Student: A lysine sits just past the end of a strand at this site on the target, a universal stress protein family protein from Actinomycetes. How does our 80-residue minibinder meet it?

Target sequence: MTVVIGYFGGPEGKAALHHGAMEAQNHGQRLVVVDATPTTGSDSDALRQLDHGGIEYQLHEARLPDPAENVLQAAQEHSASLIVIGLRHRSPVGKLLLGSHAQRVLLEADVPVLAVKSPPSATTG

Starting binder: EEELLKILSEFSKDYDTFTLTDEDGDSFVLYIDKKSNVVFLGLGKEPGESFKELAKRKKPKMSKEIKEAILKIIQEFLNQ

Tutor: That is the target's K117. Binder residues 37 to 41 form a strand that pairs with the target's backbone from K117 to V113. A binder loop around position 59 meets the target's D110, and the binder's second helix covers the target's L87, L98 and L107. All structures, and all verdicts on whether binding rises, falls or holds, are computed rather than measured. Each trial is compared with the baseline, the best design so far.

Student: For L41V/A55S/K59M, which way does binding move?

Tutor: Upward, by prediction, so this becomes the baseline. In the binder's loop, M59 gives up lysine's hydrogen bond to the backbone of the target's A109 but adds packing against V111 and P112. V41 keeps leucine's contacts, and position 55 stays off the target. A nonpolar side chain plausibly suits that valine and proline, though the replacements share the credit.

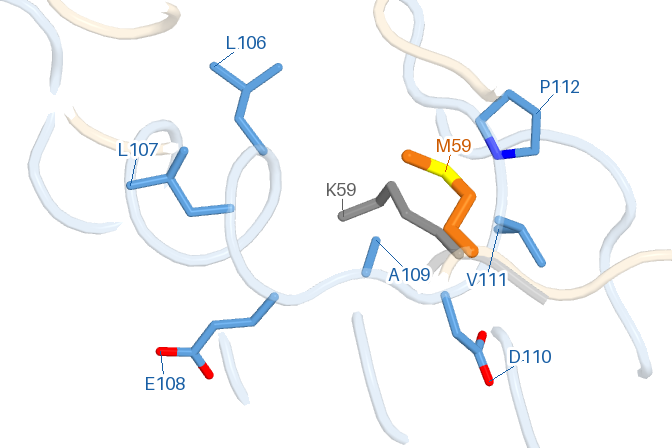
K59M beside the target's D110, V111 and P112, with the old side chain in gray, the new one in orange and target residues in blue. The close-ups each come from a single predicted structure, whose polar contacts are dashed; only those that persist from model to model count as bonds in the text.

Student: Is the S36E variant worse at binding than the baseline?

Tutor: No, it is predicted to be better, and it is carried forward. Serine and glutamate alike only graze the target's H19 from this binder loop. Elsewhere, the binder's F40 gains packing on the target's L114, while its K6 and S9 lose hydrogen bonds. These contacts offer no clear explanation.

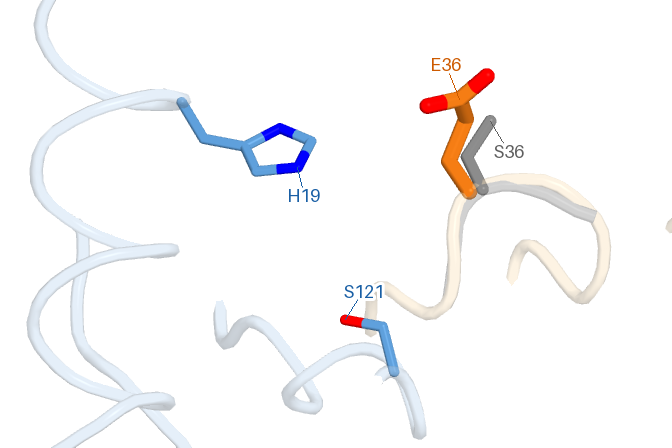
S36E with the target's H19 and S121.

Student: After M59R, how well does the binder bind?

Tutor: Less well than before, by prediction. Arginine hydrogen-bonds to the backbone of the target's L106 and A109, but abandons methionine's packing on V111 and P112. I infer that covering this nonpolar patch is worth more than the added polar bonds. M59 stays.

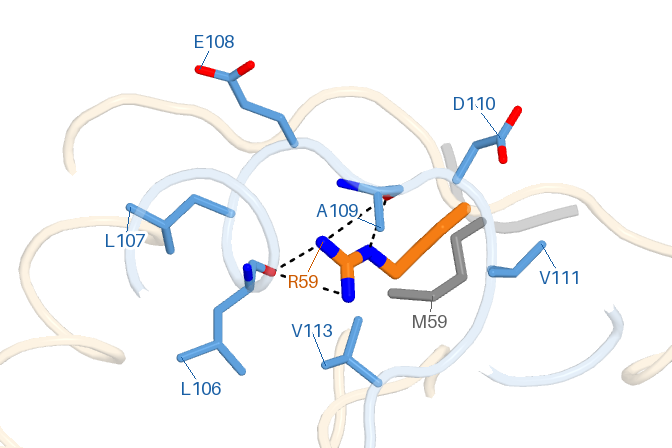
M59R with the target's L106, A109, D110 and V111.

Student: What direction does binding take with D22S/R57N?

Tutor: Downward in the model, so the baseline stands. Neither binder position, 22 in a strand or 57 in a loop, holds a steady contact with the target before or after. Removing these charges might affect the binder's own fold, but the interface doesn't show the cause.

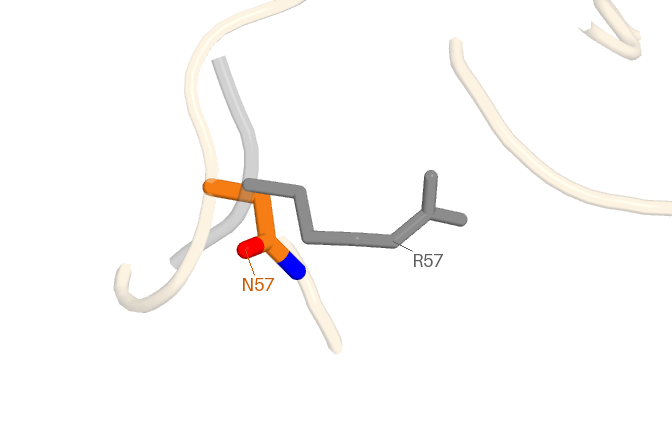
R57N, with no target residue close enough to be drawn.

Student: Does N37P bind worse than the baseline?

Tutor: Yes, far worse by prediction, and it is dropped. Proline retains asparagine's backbone hydrogen bond and packing with the target's K117. Yet the binder's second helix loses contacts with the target's L96, L106 and L107. Proline's rigid ring suits strands poorly, so it may distort the binder in a way that reaches the helix.

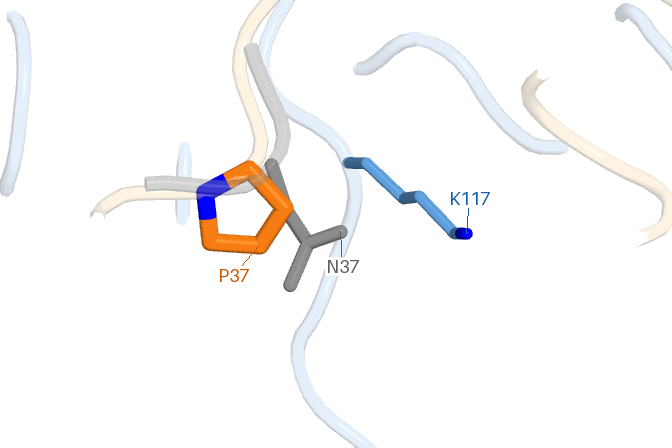
N37P beside the target's K117.

Student: How well does E1P/L4K/T21I bind?

Tutor: It is expected to do about as well as before, which leaves the baseline in place. Binder positions 1 and 4, at the start of the chain, and 21, in a strand, lie off the interface in both versions. Some helix contacts shift, with little apparent consequence.

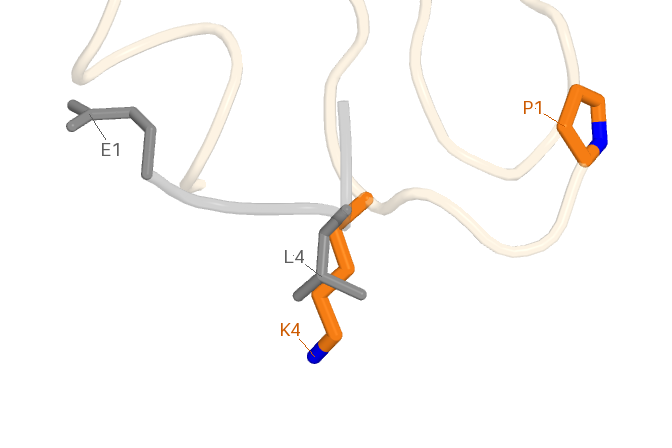
E1P and L4K, with the old binder laid onto the new pose and no target residue near enough to be drawn.

Student: Which way does F40N move binding?

Tutor: Neither way, according to the prediction, so F40 stays. This phenylalanine in the binder's pairing strand rests on the target's P112 and L114, whereas asparagine only brushes them. The neighboring V39 gains packing on the target's A115. The ring seems dispensable, perhaps because the backbone pairing around it survives.

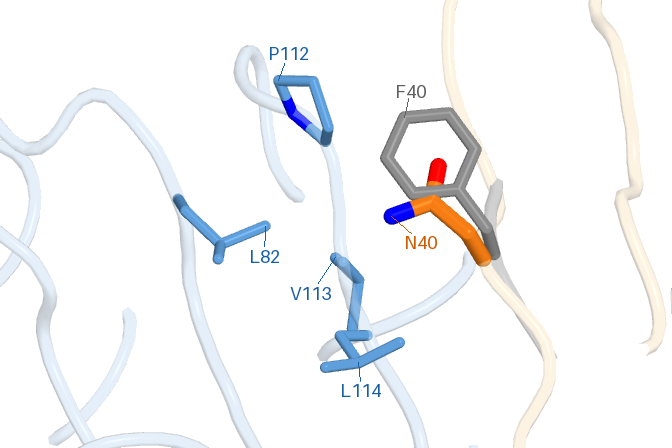
F40N with the target's L82, P112, V113 and L114.

Student: Is F77I a worse binder than the baseline?

Tutor: Yes, it is expected to be far worse, and it is discarded. In the binder's second helix, F77 packs against the target's K117 and hydrogen-bonds to it through the backbone. Isoleucine makes no steady contact, and the binder's I74 also loses the target's L87. A flat ring can lie along lysine's hydrocarbon stem, which a shorter, branched side chain may fail to reach.

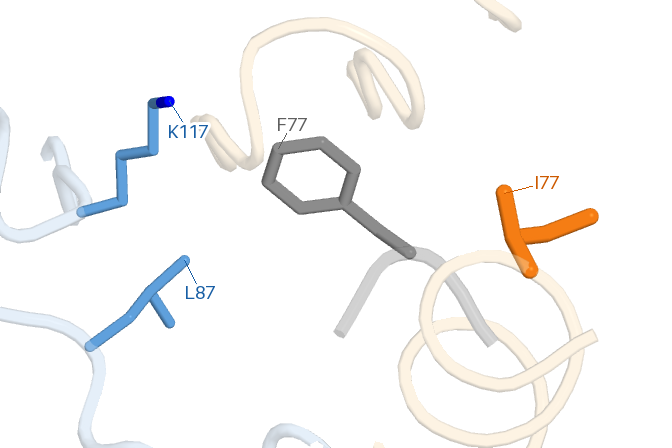
F77I with the target's L87 and K117.

Student: After N37S/V38I/V41M, how good is binding?

Tutor: It is computed to be poorer than before, so none is kept. All lie in the binder's pairing strand, whose backbone bonds persist. S37 still meets the target's K117 and M41 adds packing on V113, but I38 loses valine's contact with H19. The binder's I70 also leaves the target's L107. Extra bulk may fit badly here, though no single replacement can be blamed.

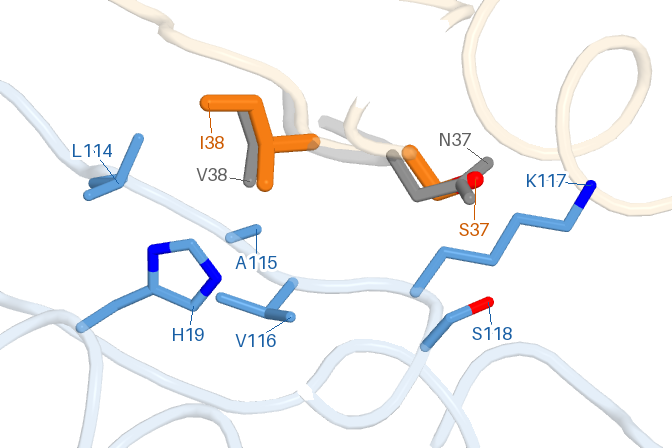
V38I and N37S with the target's H19, L114, V116 and K117.

Student: For N37Q/M59F, what is the direction of any change?

Tutor: Upward: predicted binding improves, and this is the new baseline. Glutamine, one carbon longer than asparagine, keeps the existing contacts with the target's K117 and adds a hydrogen bond to it. F59 covers the target's D110, V111 and P112 as methionine did, but with a broad, rigid ring. This trial alone cannot separate their effects.

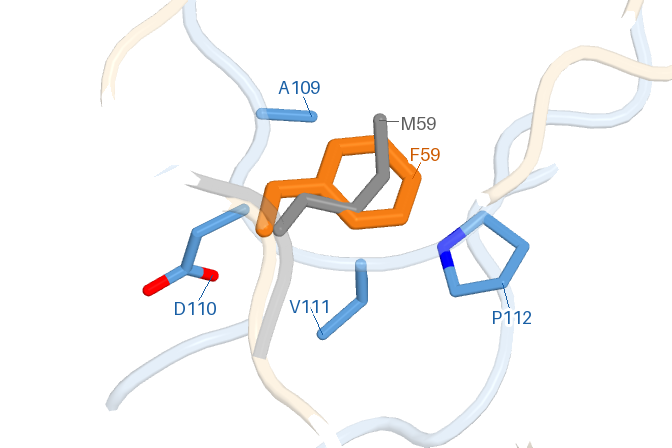
M59F against the target's D110, V111 and P112.

Student: Does F59T/K67R/F77Y fall below the baseline?

Tutor: Yes, far below in predicted binding, and it is set aside. The small T59 hardly reaches the target's D110 and leaves V111 and P112, while the binder's K58 loses its salt bridge to D110. In the helix, R67 adds hydrogen bonds to the backbone of the target's L107 and A109. Y77 still packs on K117 but loses L87 and its backbone bond. Lost packing is a plausible cause, at either 59 or 77.

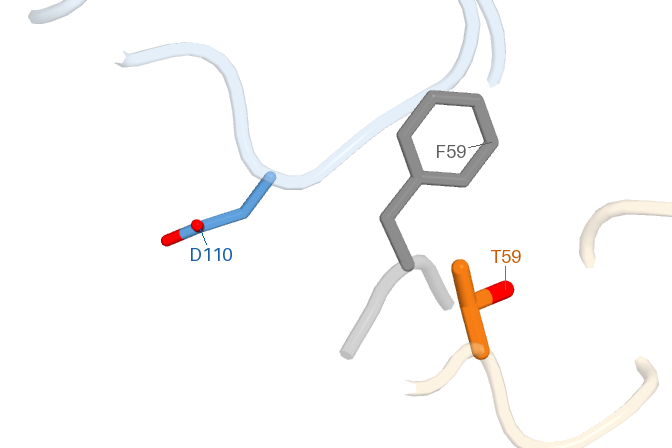
F59T near the target's D110, with the old binder laid onto the new pose.

Student: How well does the binder do after F51R?

Tutor: It is predicted to bind less well, so F51 remains. That residue in the binder's first helix had no steady target contact. Arginine forms a salt bridge with the target's E23 and a hydrogen bond with H27. However, the binder's K58 and F59 lose their bonds to the target's D110, and M62 leaves L107. The new attachment seems to come at the expense of the loop's grip.

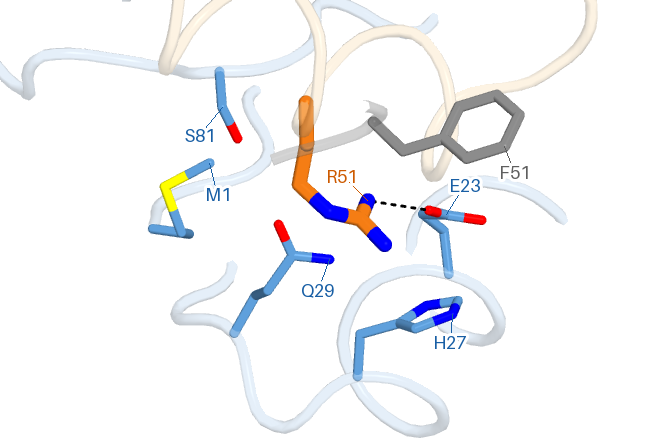
F51R with the target's M1, E23 and H27, the old binder laid onto the new pose.

Student: With F59M, which way does binding go?

Tutor: Downward in the calculation, so F59 is retained. Methionine touches the same target residues, D110, V111 and P112, and keeps the backbone bond. This isolates a benefit of phenylalanine, perhaps because its ring covers the patch more fully and has less flexibility to lose.

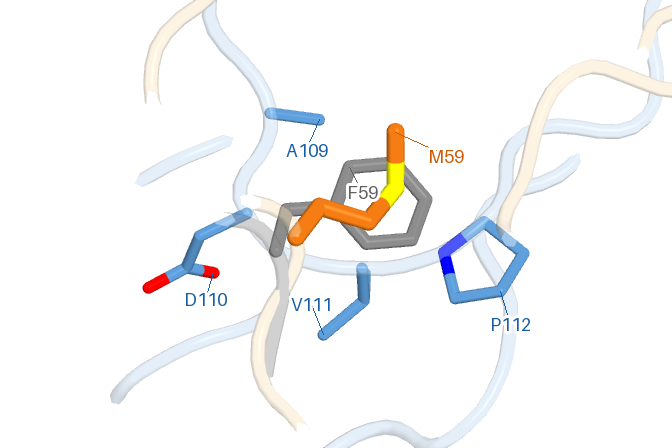
F59M against the target's D110, V111 and P112.

Student: Is T17V/Q37N worse than the baseline?

Tutor: Yes, its modelled binding is weaker, and it is not adopted. Position 17, in a binder strand, stays away from the target. N37 keeps the backbone pairing with the target's K117 but lacks glutamine's additional hydrogen bond. That loss is the visible suspect, although T17V could contribute.

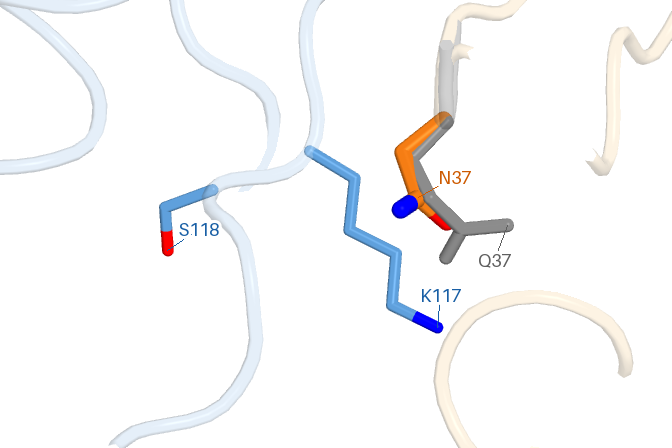
Q37N with the target's K117 and S118.

Student: After V39I/G42A/Q80M, how well does it bind?

Tutor: Far less well, the prediction says, and the baseline holds. In the binder's strand, I39 keeps valine's contacts with the target's A115, and A42 presses on P112, which glycine only skimmed. The terminal M80 keeps its backbone bond to the target's K117. The binder's K58 loses its salt bridge with D110. Crowding along the strand is conceivable, but the contacts hardly explain so large a drop.

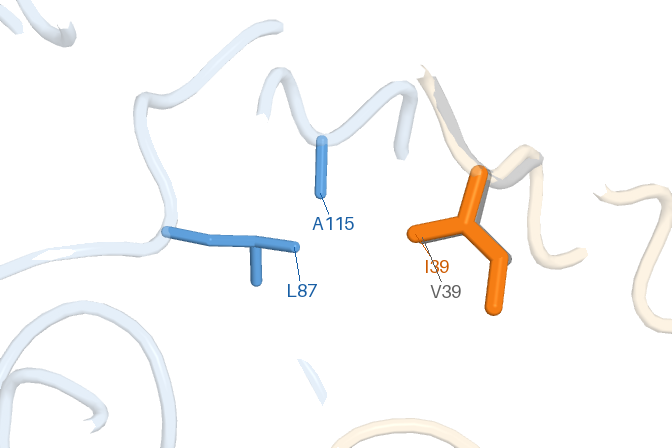
V39I with the target's L87 and A115.

Student: In which direction does Q37N alone take binding?

Tutor: Downward, the model says, so Q37 stays. The only contact lost is the additional hydrogen bond to the target's K117, which suggests that glutamine's reach matters. Together with F59M, this shows that both replacements in N37Q/M59F contribute to the baseline's predicted binding.

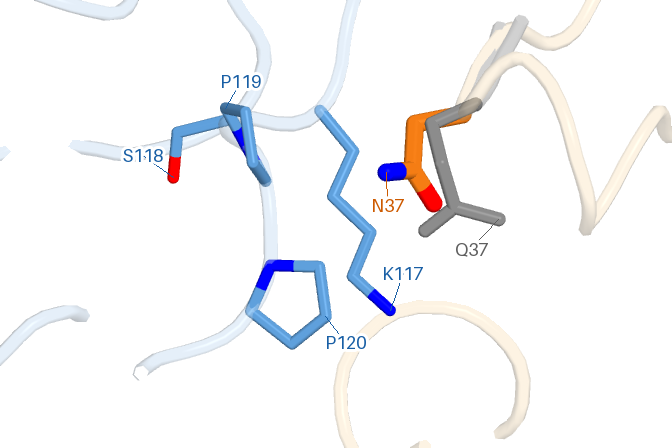
Q37N beside the target's K117, S118, P119 and P120.

Student: Does F18Y/F59K bind worse than the baseline?

Tutor: Yes, much worse by prediction, and it is left behind. Position 18, in a binder strand, has no steady target contact either way. K59 hydrogen-bonds to the backbone of the target's A109 but loses V111, P112 and the backbone bond with D110. The neighboring K58 loses its salt bridge too. This resembles arginine's trade at 59, though F18Y may share the responsibility.

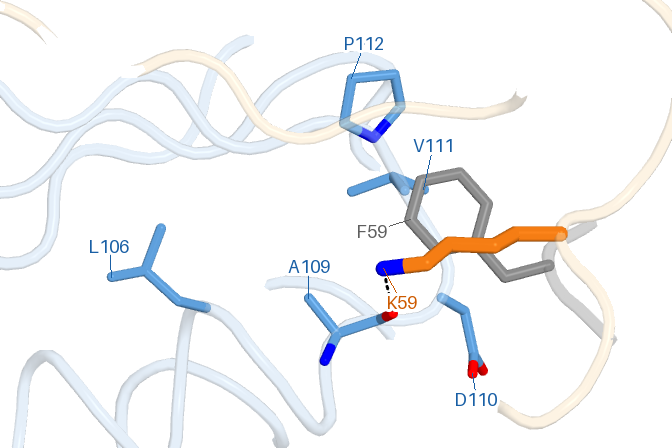
F59K with the target's A109, D110, V111 and P112.

Student: How well does E36L/F59K/I70V bind?

Tutor: It is expected to do less well than the baseline, which is unchanged. The binder's L36 only grazes the target's H19, as glutamate did, and V70 keeps isoleucine's contact with L107. Here K59 holds the backbone bond with the target's D110 and bonds to the backbones of L106 and A109. Again, though, packing on V111 and P112 disappears along with K58's salt bridge. The repeated pattern points toward lysine without isolating it.

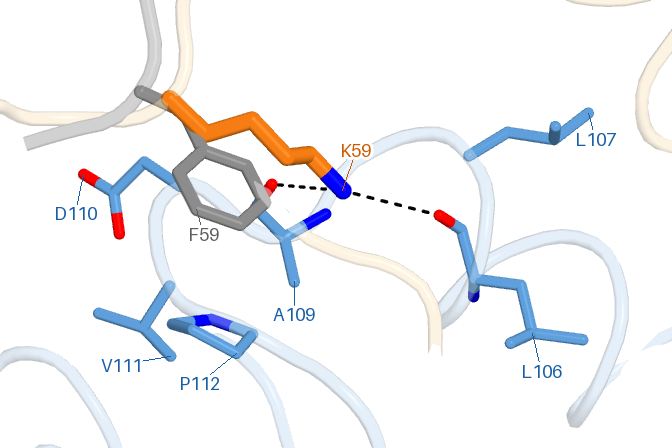
F59K with the target's L106, A109, D110, V111 and P112.

Student: Which design comes out best overall?

Tutor: The one carrying S36E/N37Q/L41V/A55S/K59F relative to the start. Its predicted binding is far better than the starting design's, and its interface is modelled with confidence.

Final binder: EEELLKILSEFSKDYDTFTLTDEDGDSFVLYIDKKEQVVFVGLGKEPGESFKELSKRKFPKMSKEIKEAILKIIQEFLNQ

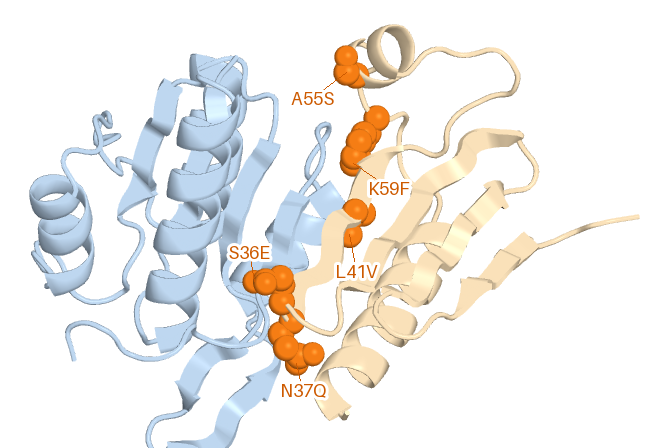
The whole final complex, with the target in pale blue, the binder in pale orange and side chains that differ from the start as orange spheres.

Student: So what does this target want from a binder?

Tutor: The predictions favor a strand at binder positions 37 to 41, paired with the target's V113, A115 and K117. Glutamine at 37 adds a hydrogen bond, and valines at 38, 39 and 41 serve well, while 40 tolerates asparagine. Glutamate is preferred to serine at 36, for unclear reasons.

In the loop, they favor a large nonpolar side chain at 59 over the target's V111 and P112, with phenylalanine the best tried, and K58 beside it pairing with the target's D110. In the helix, they favor phenylalanine at 77 against the target's K117 and L87. The binder's I70, L71, I74 and L78 cover the target's cluster of leucines, though none was tested alone.

They disfavor proline at 37, isoleucine at 77, arginine at 51 and positive charge at 59, and suggest caution with added bulk along the strand. New polar bonds are a poor bargain here when they cost nonpolar packing or the hold on the target's D110.